# Side-chain swaps in a minibinder against Tissierella Prp

The target was the ribosomal processing cysteine protease Prp from Tissierella, and the binder was a 72-residue minibinder. All complexes were modeled and all binding outcomes predicted, with nothing measured.

Target: MIKIKLFSDSLGNIKSYDIKGHANFAPFGEDIVCAAISVLSQTTLMGLVEVLQLQRNEIFYKIDEDTGYLNVELKNVKNERVLEKTQILLQTFKLGIESIRENYPGNVKIEYRRCDR

Starting design: GKSPREQAAEVIVENALQLFAAALAMSGRSKAEQRRLLREWAEIQREILRSFGPEVLRSLDRMVDRVLERIQ

Folding the sequences together gives this model.
């Protein structure tokens, strides 16, 4: 069971996601559901950090490969055009994990949370 | 033929590639930088998908090459 939390503000902007629950020390890529979520989440993170070049005060992320934990959080993204571009990535990530859950409902749980930031 | 598992992996990585390529196109970065980032992205996907076998990895490489050609 992979557990994903999506945190959104009152305007519907996704501000954070975290992923847990697929961590065992085994050769990576043995589980199609785990591989799918890894592909989408790493693509989203690389898009935010490397392509959009969010600065250190605009994004926080933590990866724990031992536990299979990933947390990504937007902070202080003041430029509205940059924020809009982040939502293209993050909203597409949301659609992708919802599609995986639809096809593998026993393997993925998604929680939708509200944040005030 | 490809197994259903291999077909699913290819669909997943193709969709992620389309997203990443769209992000590169919107970025304002130079063509050289876009190609470099796409290659780095591809290396990450190869690591994630390594155990899915050589046919999936070859499909990934072909997809990436097509996008690289369009970035030129």
């Amino acid at each position: 069971m992979i557990k994903i939390k999506l945190f959104s503000d009152s305007l519907g902007n996704i501000k954070s996601y975290d992923i847990k629950g697929h961590a065992n020390f085994a050769p990576f890529g043995e589980d199609i559901v785990c591989a799918a979520i890894s592909v989408l989440s790493q693509t989203t993170l690389m898009g935010l950090v490397e392509v959009l070049q969010l600065q250190r005060n605009e994004i926080f992320y933590k990866i724990d490969e031992d536990t299979g934990y990933l947390n990504v959080e937007l902070k202080n993204v003041k430029n509205e055009r940059v924020l809009e571009k982040t939502q293209i990535l993050l909203q597409t990530f949301k659609l992708g994990i919802e599609s995986i859950r639809e096809n593998y409902p026993g393997n993925v749980k998604i929680e939708y949370r509200r944040c005030d930031r | 033929g490809k197994s259903p598992r291999e077909q699913a992996a290819e669909v997943i990585v193709e969709n992620a590639l389309q997203l990443f390529a769209a992000a590169l196109a919107m970025s304002g970065r130079s063509k050289a930088e876009q190609r470099r980032l796409l290659r780095e992205w591809a290396e990450i996907q190869r690591e994630i998908l390594r155990s899915f076998g050589p046919e999936v990895l070859r499909s990934l490489d072909r997809m990436v090459d097509r996008v690289l050609e369009r970035i030129q």

The binder laid two helices across a mostly helical surface. Its first helix ran from target I32 past T43 to I88 and L89. The connecting loop met target E50 and Q53, and the second helix returned along target M46, V39 and A35. Swaps always refer to the binder, and each mutant was built on the current lead.

## The helix faces and connecting loop

The first mutant was A8G+Q45Y+F52Y. A8 had packed on target I32, F52 on I32 and A35, and Q45 had grazed V39 and T43. The swaps produced far looser predicted binding, with no reliable placement of the binder. A more flexible helix or crowding by the tyrosines could have been responsible.

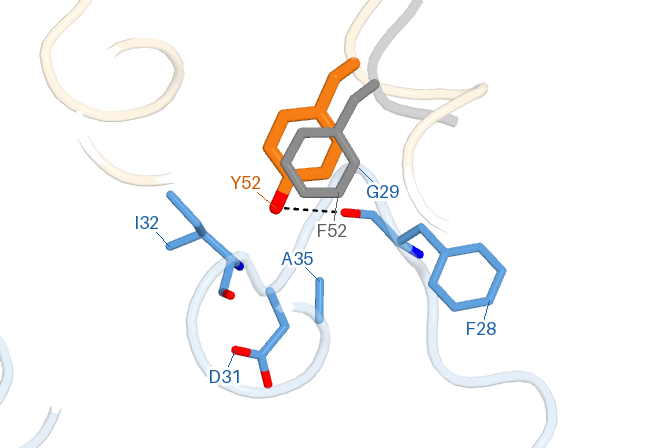
F52Y near target F28, D31, I32 and A35, with the old side chain gray, the new one orange and target residues blue. These views use one predicted model apiece and draw its polar contacts as dashes; only those that persist from model to model count as bonds in the text.

In S27E+L37V+R50E, S27 had brushed target V51, L37 had lightly touched M46, E50 and V51, and R50 had made no lasting contact. This was likely a poorer binder than the current lead. E27 packed on target V51 and L52 and formed a salt bridge with K85, while V37 met E50. However, binder M26 lost its backbone hydrogen bond to K85, and A16 and L19 lost packing, which may have outweighed the gains.

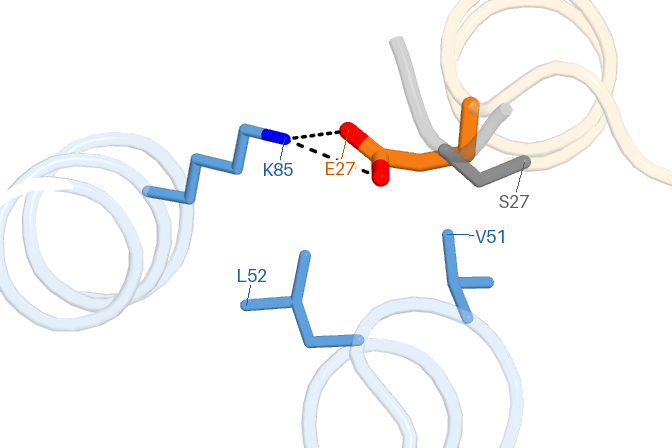
S27E with target V51, L52 and K85.

L19M replaced a leucine resting on target L89 and T92. Predicted affinity held steady. M19 kept T92 and traded L89 for T43, suggesting that either hydrophobic side chain could fill this space.

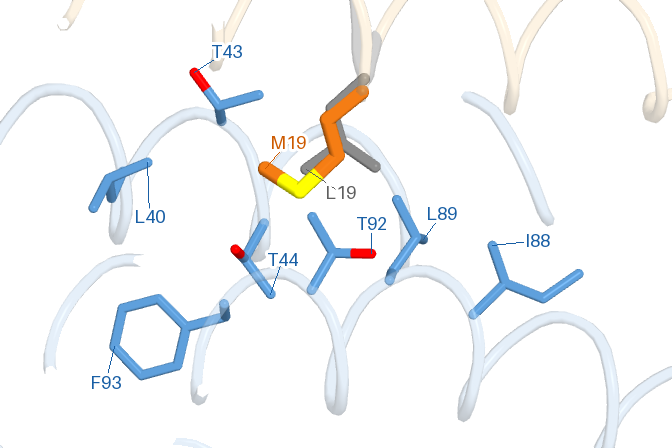
L19M among target T43, L89, T92 and their neighbors.

R29H+W41T+S51H changed hydrogen-bonding residues. R29 had bonded to target Q53 and the E50 backbone, S51 to the G29 backbone, and W41 to T43 while packing on T43 and M46. Modeled binding dropped sharply, and the pose became uncertain. Losing the broad tryptophan ring was a plausible cause, though it was not isolated.

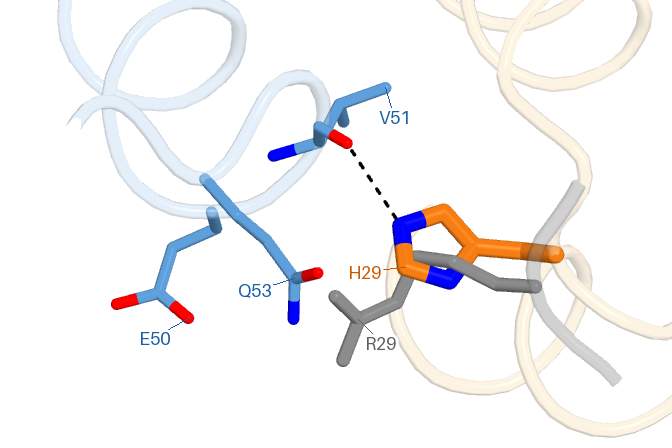
R29H with target E50, V51 and Q53.

A9S added a hydroxyl to a residue that just reached target I32. With it, the target was expected to be held more weakly. S9 touched I32 just as lightly, so the contacts offered no explanation; serine's lower helix propensity may have mattered.

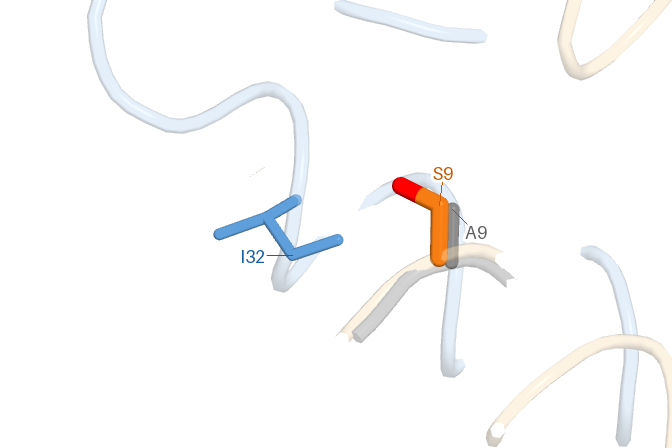
A9S beside target I32.

R29Q shortened and neutralized the loop residue that bonded to target Q53 and the E50 backbone. It produced tighter predicted binding and became the current lead. Q29 gave up Q53 but hydrogen-bonded to the backbones of both E50 and V51. The amide probably matched the exposed backbone at this helix end better than arginine had.

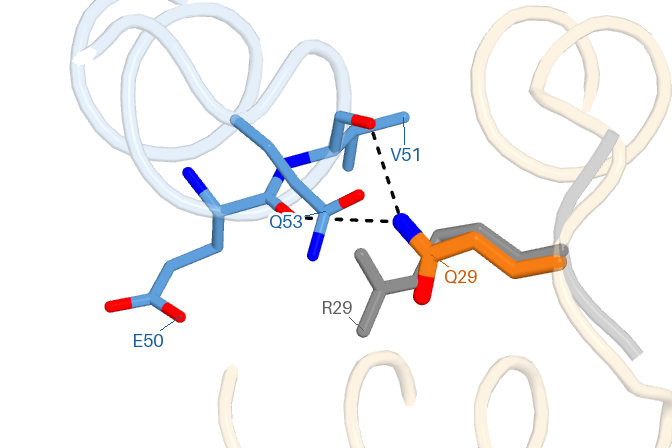
R29Q with target E50, V51 and Q53.

## The first helix and its neighbors

In A16G+A22L, A16 had packed on target T43, while A22 had made no consistent contact. The result was likely a far better binder, and both swaps were carried forward. L22 reached target I88, and G16 only skimmed V39 and T43. Binder I12, L19 and M26 gained packing on target A35, T43 and L89, respectively. Removing a methyl may have let the helix settle closer while leucine extended the hydrophobic contact, but neither swap was tested alone.

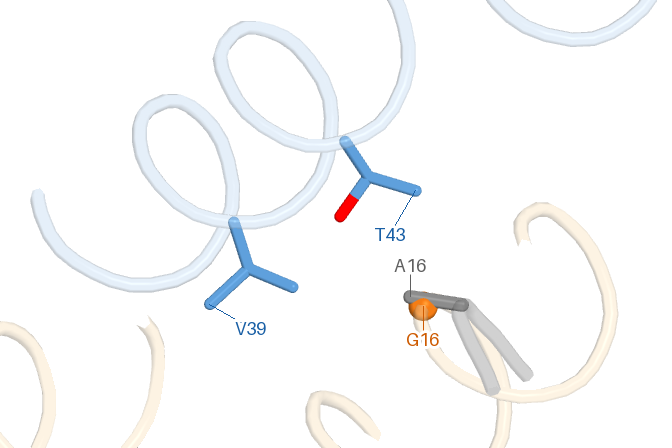
A16G with target V39 and T43.

A8Y+M26Y put tyrosines where A8 had met target I32 and M26 had packed on K85, I88 and L89, with a backbone hydrogen bond to K85. Computed affinity fell steeply. Y8 kept I32, reached target Y104 and bonded to N103, but Y26 merely grazed K85. Binder R5, I12 and L22 also lost packing, as though the rings had propped the helix away.

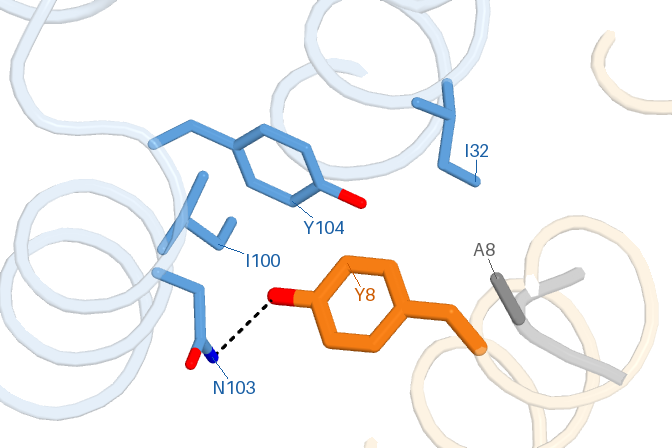
A8Y with target I32, I100, N103 and Y104.

R5E+G16A+Q29R reversed one charge and restored two starting residues. R5 had packed on target I32 and formed a salt bridge with D31, G16 had skimmed V39 and T43, and Q29 had bonded to the E50 and V51 backbones. Predicted binding dropped a long way. E5 lost the bridge, R29 lost the V51 bond, and A16 packed on T43 again. Binder I12, L19 and L22 shed their recently gained packing, consistent with position 16 needing to stay minimal, although charge repulsion could also have contributed.

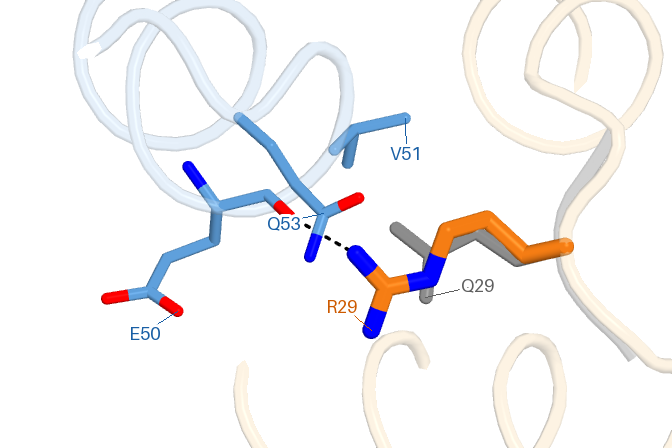
Q29R with target E50, V51 and Q53.

## The hydrophobic center and its rim

F20L+W41L+I48G shrank central side chains. F20 had covered target T43, M46 and V51, W41 had engaged T43 and M46, and I48 had lain on A35, S38, V39 and Q42. The target was predicted to be held far more weakly, and no trustworthy pose emerged. Removing so much bulk probably hollowed out the interface.

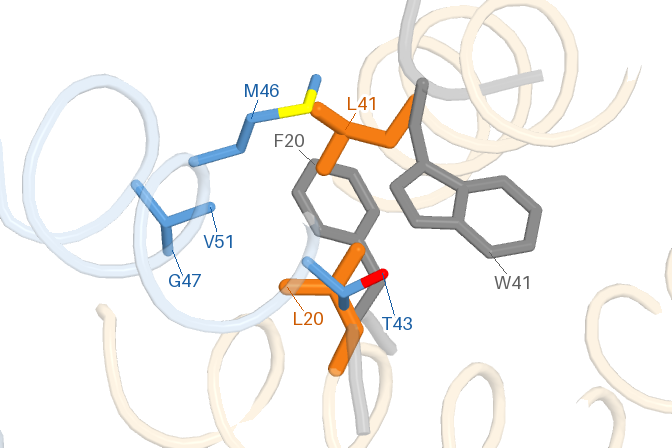
F20L and W41L with target T43, M46, G47 and V51.

In L24M+L37S+L49K, L24 and L37 had both packed on target V51, and L49 had brushed A35. The swaps produced much looser predicted binding, with no dependable docking arrangement. Replacing leucines with polar residues may have uncovered V51 or weakened the binder's own core.

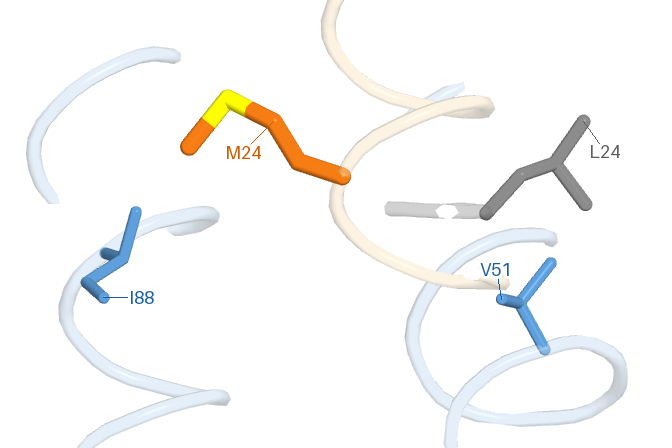
L24M, overlaid on the earlier design's pose, with target V51 and I88.

G16A+S27E+W41L altered G16, close to target V39 and T43, S27, now resting on V51, and W41, packed on T43 and M46. This was likely a far poorer binder, and its position on the target was unresolved. Each swap had already appeared in a losing mutant, so blame remained shared. Leucine could not, however, supply tryptophan's hydrogen bond to T43.

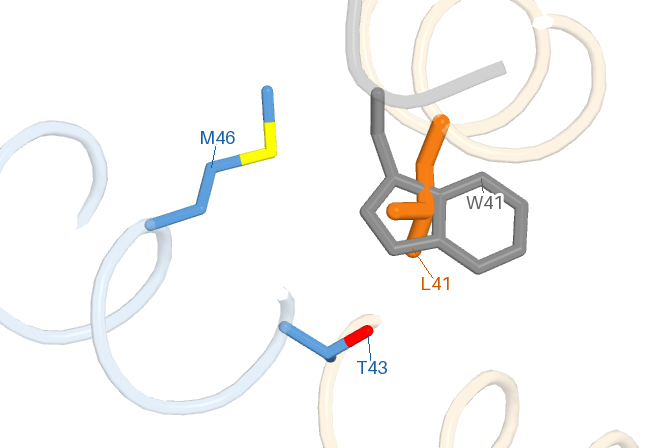
W41L with target T43 and M46.

L37M+I48M placed methionines where L37 had met target V51 and I48 had covered A35, S38, V39 and Q42. Modeled affinity was about unchanged, and the current lead stayed. M37 kept V51, and M48 kept all but A35. Binder I44 gained packing on target Q42 and M46, and Q45 bonded to Q42, while Q29 lost its E50 bond. These changes apparently balanced.

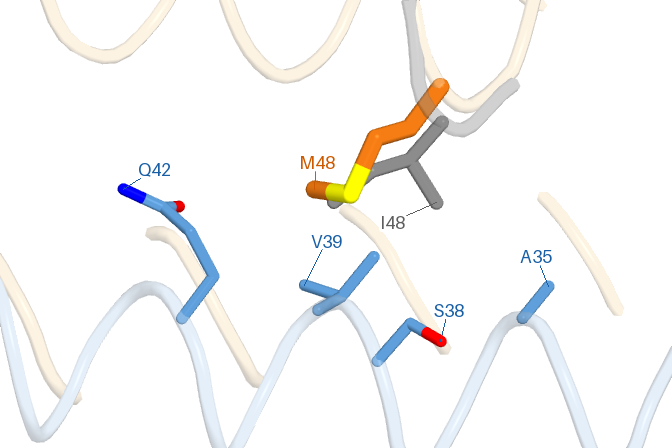
I48M with target A35, S38, V39 and Q42.

Q29A+L37R replaced the amide bonded to the target E50 and V51 backbones and a leucine lying on V51. Predicted binding dropped markedly. A29 made no lasting contact, and R37 exchanged V51 packing for a salt bridge with E50. That exposed ion pair seemed a poor substitute for the lost hydrogen bonds and hydrophobic cover.

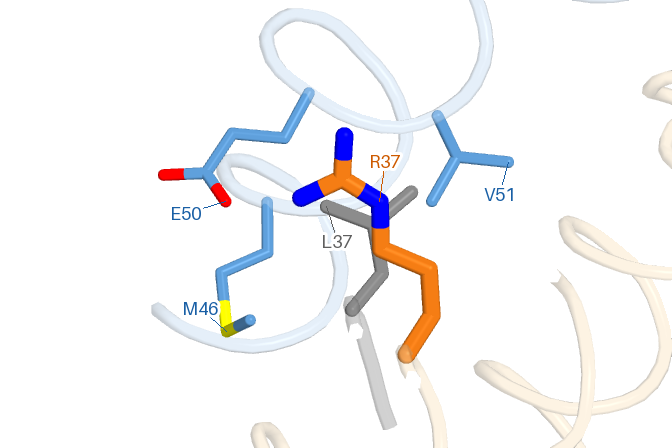
L37R with target M46, E50 and V51.

In G28D+E40S+I44V, G28 had stayed clear of the target, E40 had packed on target M46 near the like-charged E50, and I44 had grazed M46. The target was expected to be held more tightly, and this became the current lead. D28 made no stable contact, S40 only brushed M46, and V44 packed on it. Binder R5, L22 and L37 gained target F28, T92 and E50, respectively, while M26 lost L89. Relief of charge repulsion was a plausible reason, but no swap was isolated.

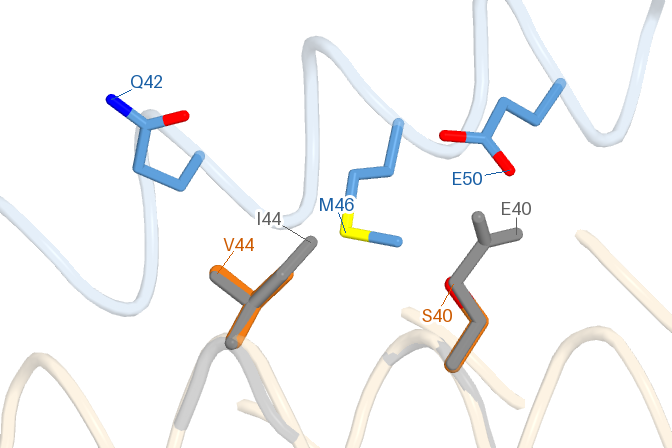
E40S and I44V with target Q42, M46 and E50.

L24Y enlarged a residue packed on target V51. It produced looser predicted binding and was not kept. Y24 hardly reached V51, suggesting that the rigid ring fitted this spot less well than leucine.

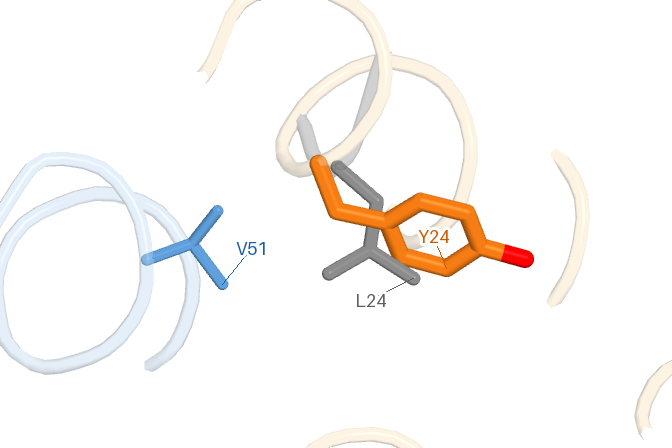
L24Y beside target V51.

## What the target wants

The best design carried A16G+A22L+G28D+R29Q+E40S+I44V. It was predicted to bind far better than the start, with a confidently modeled interface.

Final design: GKSPREQAAEVIVENGLQLFALALAMSDQSKAEQRRLLRSWAEVQREILRSFGPEVLRSLDRMVDRVLERIQ

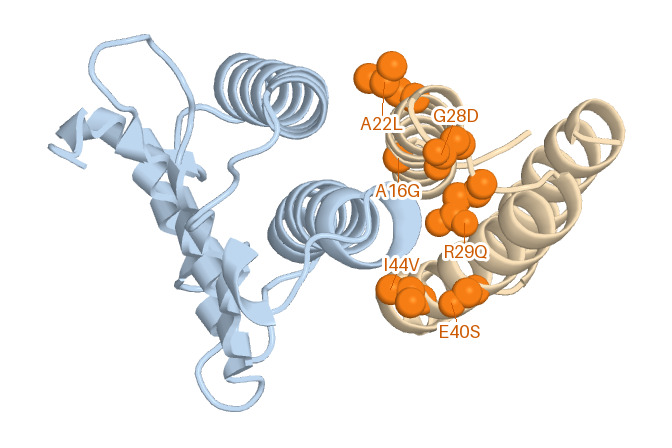
The final complex, with the target pale blue, the binder pale orange and side chains changed from the start as orange spheres.

The predictions favored a continuous hydrophobic face. Binder F20 and W41 covered target T43 and M46, with W41 also donating a hydrogen bond. Binder A8, I12, I48 and F52 covered the stretch from target I32 to V39, L24 and L37 flanked V51, and L19, L22 and M26 met the helix bearing I88 and T92. Methionine was tolerated at binder position 19, and at 37 and 48 together.

Among polar contacts, the models preferred glutamine at binder position 29, facing the target backbone, and retained R5 beside target D31. Glycine at 16 paired with leucine at 22 was favored, as was a neutral residue at 40 alongside D28 and V44.

The predictions argued against serine at 9 and tyrosine at 24. On the evidence of combined swaps, they also disfavored tyrosines at 8 and 26, shrinking the central aromatics, and gaining salt bridges at the expense of close packing.